Interviewer: The target is a UbiC transcription regulator-associated domain-containing protein from Actinomycetes.

Target sequence: MLYVGLEPAGDQVAACLRVEPGVEIVARRKMMTANDVPVRIATSYFRADLFGDTRLAEPEFVQPSLQSALTALGYSFGHAEEHLTARPPTAFERETLELEAGEWIVQVLRASYSAEDTPVHVLETICAANRHIFSIGQVAGYDEF

Starting minibinder sequence: SLRPRYVVDIIAFGGEVRFRIYATDRPVVERRDGRTTIVMFVDEIDARGRLRRYLIVAVIDENAMRLTITIREVRN

Computed backbone of the complex, before any changes:
């Protein structure tokens, strides 16, 4: 269920983390289900130079949360940004999420930065566009990791 | 009292993309060459009574077949 490993940073994630594209970064990926139906692919990306020797790079779930682990490592929250993209799925996304023909996805990238403006986390969430109502404007979650 | 003054529904690509944004200011819309850009602001009072202002930029690109939305706090 949980994948943890090093992956080359894609352009958008690299820009958020302020690393060169293609630099290896820590990826923590899981597929989430509701009633045994896949609903979301969640990937947390971390800079390997900052977190590669921490519990964030270990193959076990981080308890009680990724936010608590970042705080325990000495990072205090500064700010966050979100980048949402709606597009047709890749073959991987279509197969993993069991999408029907013609279904689109929404990708959400949430980049979190410490009070010292260090990029500490990019959370990528991918889900079917037509299986969720996406509402923005009663803002939540931008005042913590 | 800060509540949204505008409900912005983005329905694109034959209904495959549906987003609802609760904006506090009038959206600014520009359309050209298969691209629609919508600039929106959301104001919120946090738990400490401070005004927080967020810039939301939505771009509908018909040629690339994608919608992007960027949300960031307007910082002083």
């Amino acid at each position: 269920m949980l994948y943890v490993g090093l992956e080359p940073a894609g352009d958008q994630v690299a820009a958020c983390l302020r690393v060169e594209p293609g630099v290896e970064i820590v990826a923590r990926r899981k597929m989430m289900t509701a009633n045994d139906v896949p609903v979301r692919i969640a990937t947390s990306y971390f800079r390997a130079d900052l977190f590669g020797d921490t519990r964030l790079a270990e193959p076990e779930f981080v308890q009680p949360s990724l936010q608590s682990a970042l705080t325990a490592l000495g990072y205090s929250f500064g700010h966050a940004e979100e980048h949402l993209t709606a597009r047709p799925p890749t073959a991987f996304e279509r197969e993993t999420l069991e999408l029907e023909a013609g279904e689109w996805i929404v990708q959400v990238l949430r980049a979190s930065y410490s009070a010292e403006d260090t990029p500490v986390h990019v959370l990528e969430t991918i889900c079917a566009a037509n299986r969720h109502i996406f509402s923005i404007g009663q803002v939540a979650g931008y005042d913590e990791f | 009292s800060l509540r949204p003054r505008y409900v912005v529904d983005i329905i694109a690509f034959g209904g495959e993309v549906r987003f609802r944004i609760y904006a506090t200011d009038r959206p600014v819309v520009e359309r050209r060459d298969g691209r629609t850009t919508i600039v929106m602001f959301v104001d919120e009072i946090d738990a400490r009574g401070r005004l927080r202002r967020y810039l939301i930029v939505a771009v509908i690109d018909e040629n690339a077949m994608r919608l992007t939305i960027t949300i960031r706090e307007v910082r002083n």

Designer: Structures and outcomes here are computed, not measured, with binding judged by how a structure prediction model scores each variant's interface.

Interviewer: The first round changes the binder from F to Y at position 19. What happens?

Designer: F19, in strand 2, rests against the target's L84, V106 and F134. With tyrosine, the modelled interface deteriorates sharply, and the starting design stays the parent. The variant cannot be placed reliably on the target. The added hydroxyl probably suits this hydrophobic patch poorly.

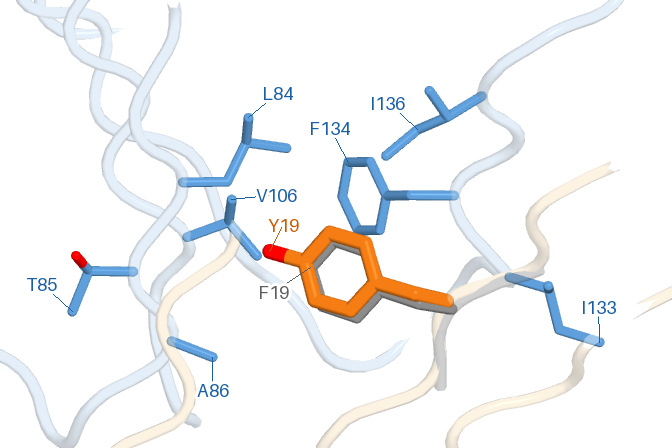
F to Y at position 19 near target L84, V106 and F134, with the old side chain gray, the new one orange and target residues blue. In every panel, a dashed line is a polar contact in that particular model; the discussion ignores those that don't recur across predictions.

Interviewer: What about E to V at position 44?

Designer: E44, in strand 4, hydrogen bonds to the backbone of target V139. Predicted binding is essentially unchanged, so the parent stays. Valine lies against target G137 and A140 instead, which suggests that the hydrogen bond is dispensable.

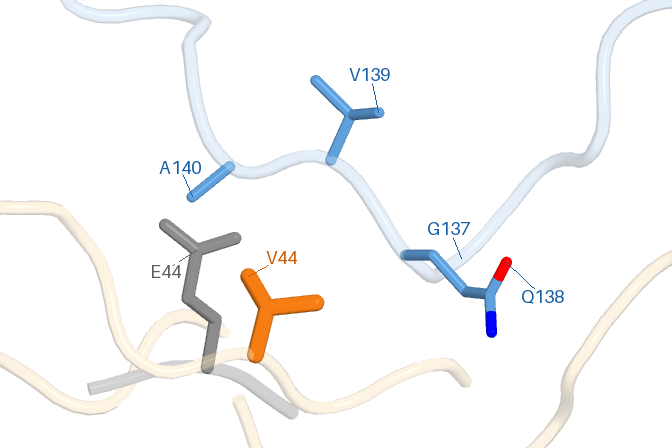
E to V at position 44, beside target G137, V139 and A140.

Interviewer: And Y to P at position 22?

Designer: Y22, in strand 2, pairs its backbone with target I136 and touches G137. The variant is a far poorer predicted binder and is dropped. Its placement is uncertain, but proline lacks an amide hydrogen and restricts the backbone, so it likely disrupts the strand pairing.

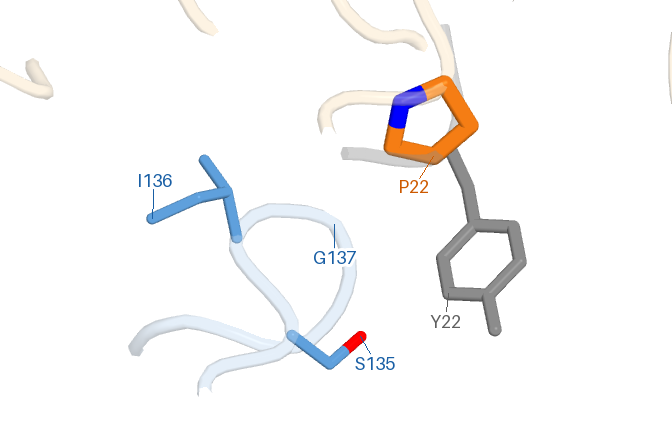
Y to P at position 22, with target S135, I136 and G137.

Interviewer: How does T to R at position 70 fare?

Designer: T70, in strand 6, sits against target H83 and hydrogen bonds to it. The change is inferior by the score, so threonine stays. Arginine still touches H83 but loses the bond, and binder R75 leaves target H79. A short polar side chain may fit better here.

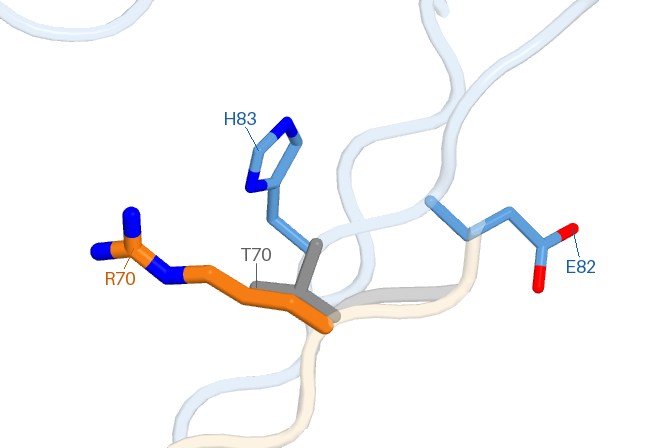
T to R at position 70, beside target E82 and H83.

Interviewer: The next round is V to H at position 42.

Designer: V42, in strand 4, contacts G137 in a target loop. The modelled interface improves, and this variant becomes the parent. Histidine keeps that contact and adds a hydrogen bond to the G137 backbone. Glycine leaves its backbone accessible, and supplying a polar partner plausibly explains the gain.

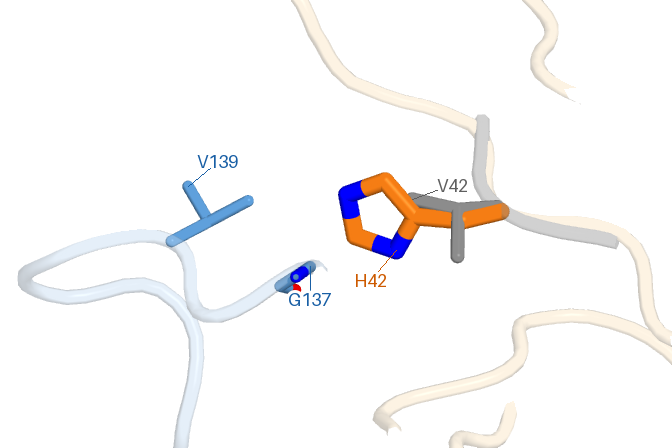
V to H at position 42, near target G137 and V139.

Interviewer: What does V to I at position 17 do?

Designer: V17, in strand 2, nestles against target A86 and W104. Isoleucine is far inferior by the score and is not kept. It touches the same residues, so the contacts don't explain the drop. There may be no room for the extra carbon.

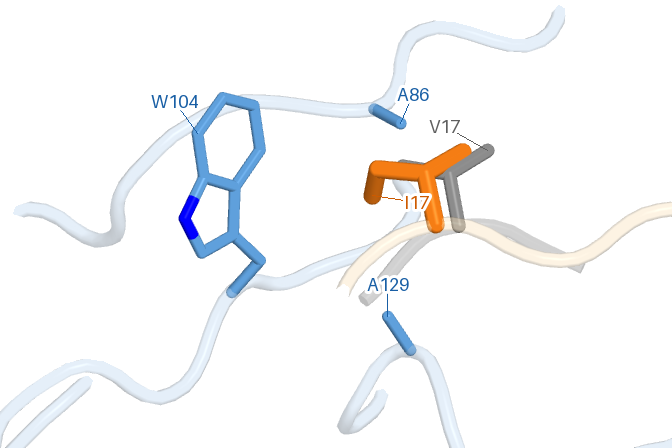
V to I at position 17, with target A86, W104 and A129.

Interviewer: And next door, E to R at position 16?

Designer: E16 lies against target W104 and hydrogen bonds to N130. The variant is a better predicted binder and takes over as the parent. Arginine stays on W104 while bonding to the backbone of target G102 instead, and binder I71 picks up contact with target Y142. Arginine's long chain and hydrogen-donating tip probably suit an aromatic ring with a backbone carbonyl nearby.

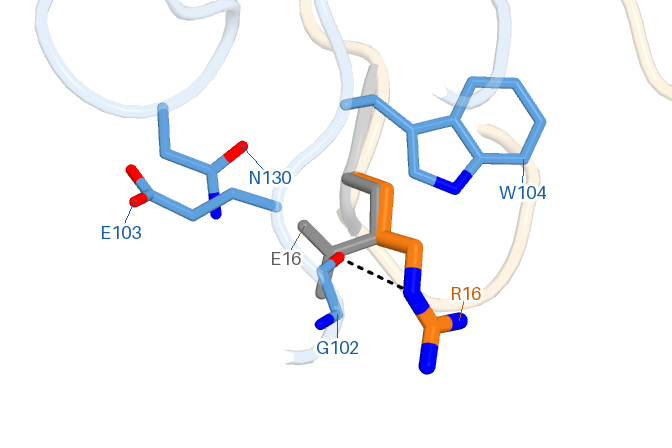
E to R at position 16, among target G102, W104 and N130.

Interviewer: What comes of I to N at position 69?

Designer: I69, in strand 6, pairs its backbone with target L84 and touches both L84 and I136. The modelled interface deteriorates, so the parent stands. Asparagine retains the backbone bond and the I136 contact but no longer packs against L84. A polar amide seems a poor match for these hydrophobic neighbours.

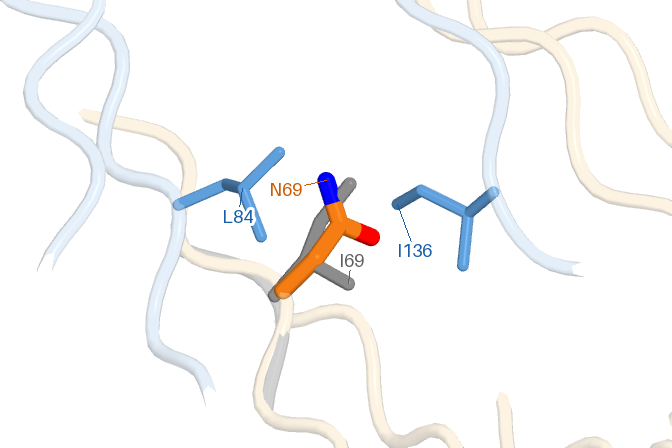
I to N at position 69, with target L84 and I136.

Interviewer: How about F to L at position 19?

Designer: In this parent, F19 reaches target L84, V106, F134 and I136. Leucine gives a much poorer predicted binder and is set aside. It reaches only F134, and binder Y54 and I71 both lose target Y142. The smaller side chain probably underfills the space the ring occupies.

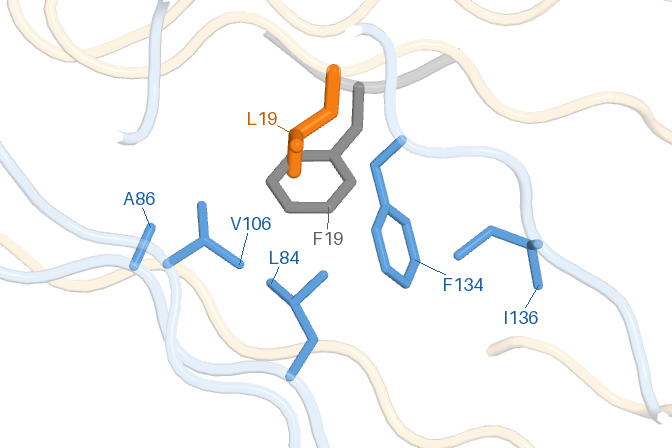
F to L at position 19, among target L84, V106, F134 and I136.

Interviewer: Then R to F at position 20?

Designer: R20, in strand 2, forms backbone hydrogen bonds with target F134 and I136. The variant is inferior by the score, and arginine stays. Phenylalanine preserves those bonds and adds contact with target I133, but binder D46 now sits near target D143. Repulsion between those acids may contribute, though the cause is unclear.

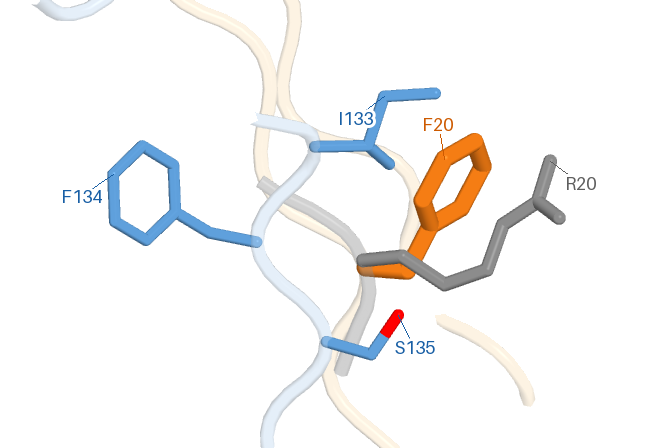
R to F at position 20, alongside target I133, F134 and S135.

Interviewer: What happens with Y to K at position 22?

Designer: Y22 now lies across target G137 and Q138, besides its backbone bond to I136. The modelled interface deteriorates, and the change is dropped. Lysine only grazes I136, binder H42 loses its bond to G137, and binder Y54 and I71 lose target Y142. A new salt bridge from binder R72 to target E81 does not compensate. The tyrosine ring may help hold this target loop against the binder.

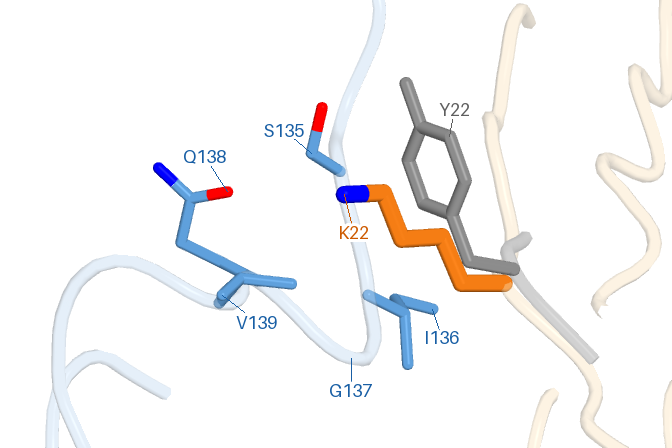
Y to K at position 22, near target I136, G137 and Q138.

Interviewer: And L to V at position 67?

Designer: L67, in strand 6, pairs its backbone with target A86. Valine is superior by the score and enters the parent. The backbone bond persists, while binder F19 gains contact with target A86 and loses I136. Valine's preference for strands, or a subtle repacking, could be responsible, but the contacts don't settle it.

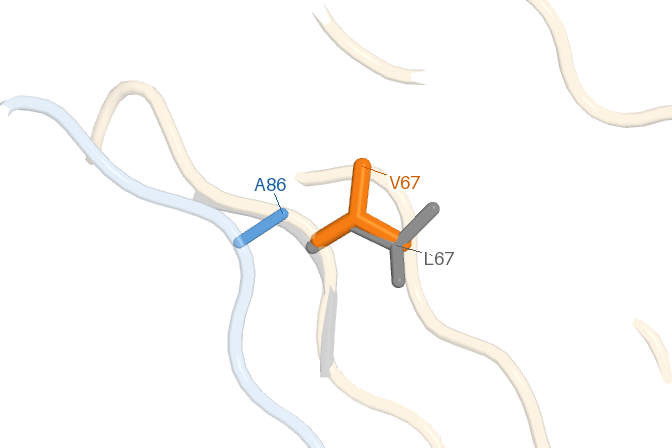
L to V at position 67, beside target A86.

Interviewer: Where does R to I at position 18 lead?

Designer: R18, in strand 2, only brushes target F134. The modelled interface deteriorates greatly, so arginine remains. Isoleucine gains contact with target A86 and a backbone bond to F134. However, binder V17 loses A86, and binder R16 trades target G102 and W104 for N130. The local gains appear to come at the expense of the neighbours' fit.

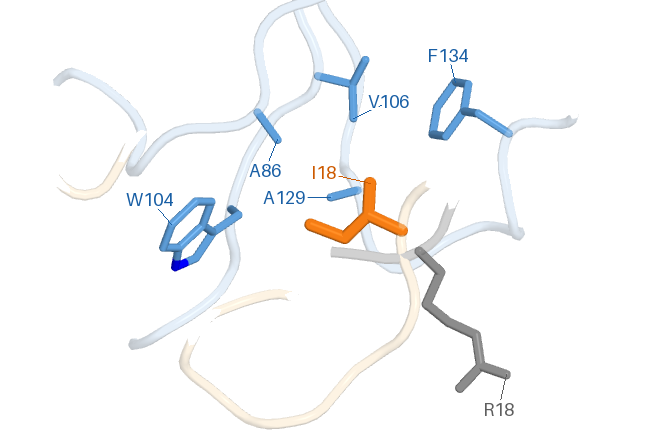
R to I at position 18, with target A86, W104 and F134.

Interviewer: What does F to L at position 19 do in the current parent?

Designer: Here F19 touches target A86, V106 and F134. The variant is again a poorer predicted binder, though the drop is smaller, and phenylalanine stays. Leucine contacts target L84 and F134 but misses A86 and V106, so it again seems to cover the patch less well.

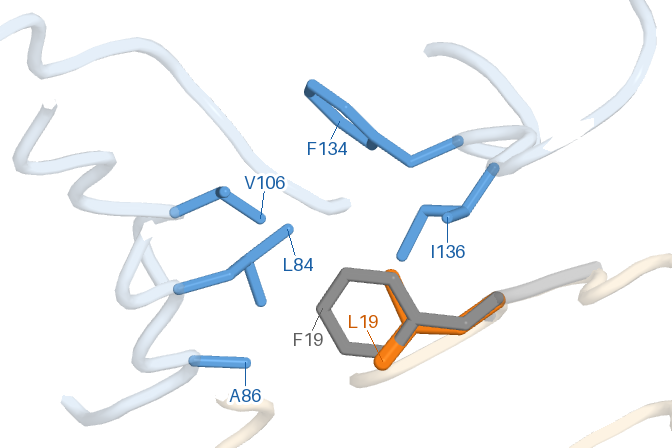
F to L at position 19, among target L84, A86, V106 and F134.

Interviewer: How does R to P at position 72 turn out?

Designer: R72, in strand 6, leans on target E81. Proline is far inferior by the score and is discarded. It scarcely reaches E81, binder Y54 loses target Y142, and binder R75 loses its bond to target H79. Proline likely distorts the strand right beside binder I71, which pairs with target E82.

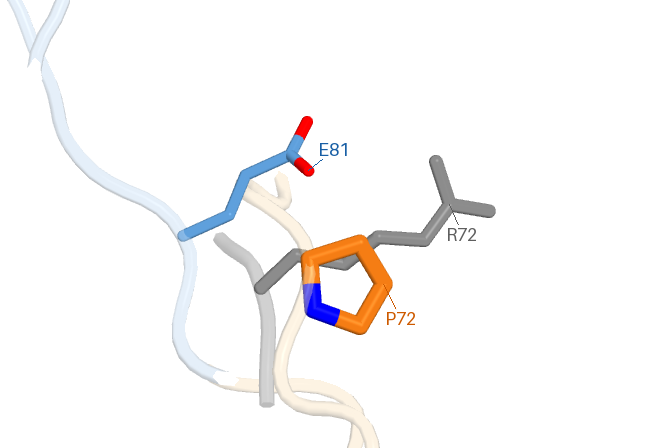
R to P at position 72, next to target E81.

Interviewer: And R to S at position 75?

Designer: R75, in a loop near the binder's end, touches target H79 and hydrogen bonds to it. The modelled interface holds about level, and the parent is retained. Serine makes no consistent target contact, so this peripheral interaction apparently contributes little.

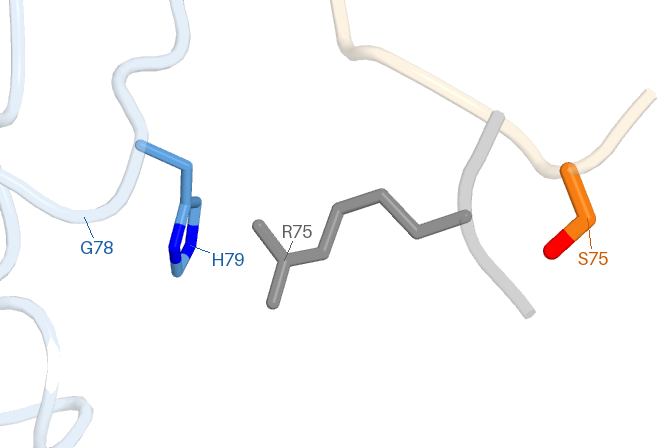
R to S at position 75, near target G78 and H79.

Interviewer: What about V to N at position 67?

Designer: V67 has its backbone bond to target A86. Asparagine makes a far poorer predicted binder, so valine stays. That bond survives, leaving no explanation in the contacts. Asparagine is polar and favors strands less than valine or leucine, so it may unsettle the binder's own structure.

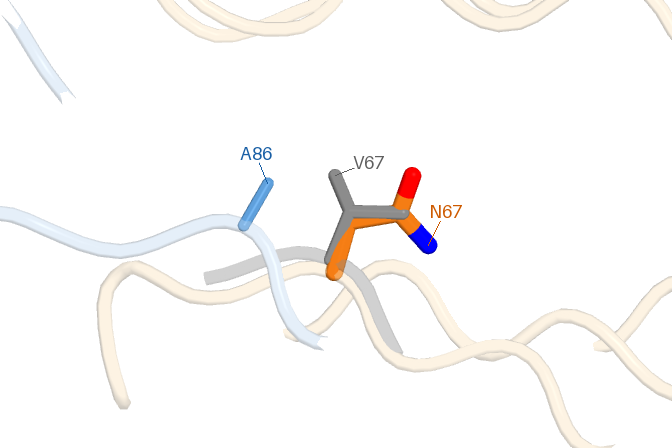
V to N at position 67, beside target A86.

Interviewer: And R to P at position 16?

Designer: R16 rests on target W104 and bonds to the G102 backbone. The modelled interface deteriorates steeply, and the parent stands. Proline still touches W104 but cannot donate that bond, and binder I69 loses its packing against target L84. The missing bond and a strained strand probably both matter.

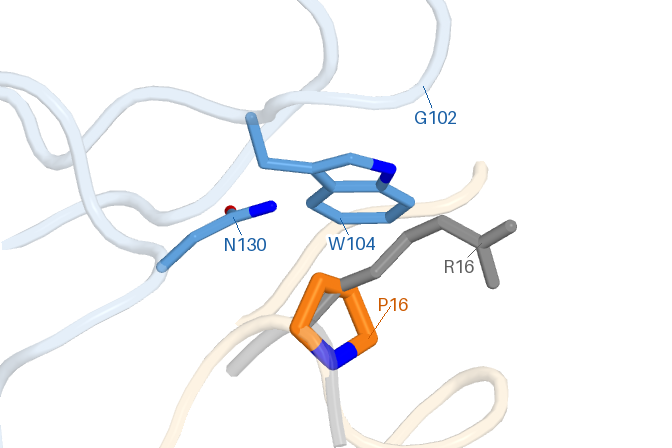
R to P at position 16, with target G102, W104 and N130.

Interviewer: Which design comes out best overall?

Designer: The one combining V to H at position 42, E to R at position 16 and L to V at position 67. It is a far better predicted binder than the start, and its interface is modelled with confidence.

Its sequence: SLRPRYVVDIIAFGGRVRFRIYATDRPVVERRDGRTTIVMFHDEIDARGRLRRYLIVAVIDENAMRVTITIREVRN

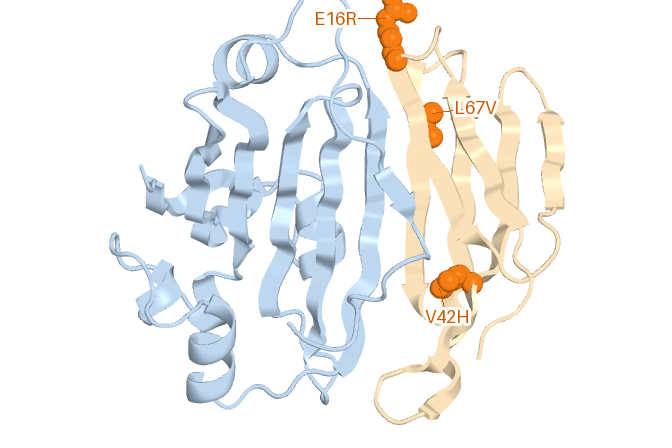
The whole final complex, with the target pale blue, the binder pale orange and side chains that differ from the start as orange spheres.

Interviewer: So what does this target want from a binder?

Designer: The predictions favor backbone pairing along two binder strands: positions 20 and 22 with the target's F134 to I136 stretch, and positions 67, 69 and 71 with target A86, L84 and E82. They also favor closely fitted hydrophobic side chains on those strands, with phenylalanine at 19, valine at 17 and 67, and isoleucine at 69.

Around that core, they prefer arginine at 16 and histidine at 42, each bonding to the backbone of a target loop, along with tyrosine at 22 over target G137 and Q138, and threonine at 70 beside target H83. Arginine fares better at binder positions 18 and 20 than the hydrophobic replacements tried, while 44 and 75 tolerate their substitutions.

The predictions disfavor proline in the pairing strands, polar groups at the hydrophobic positions, and even modest changes of size at 17 or 19. An added contact is no guarantee of better predicted binding, particularly when neighbouring residues lose theirs.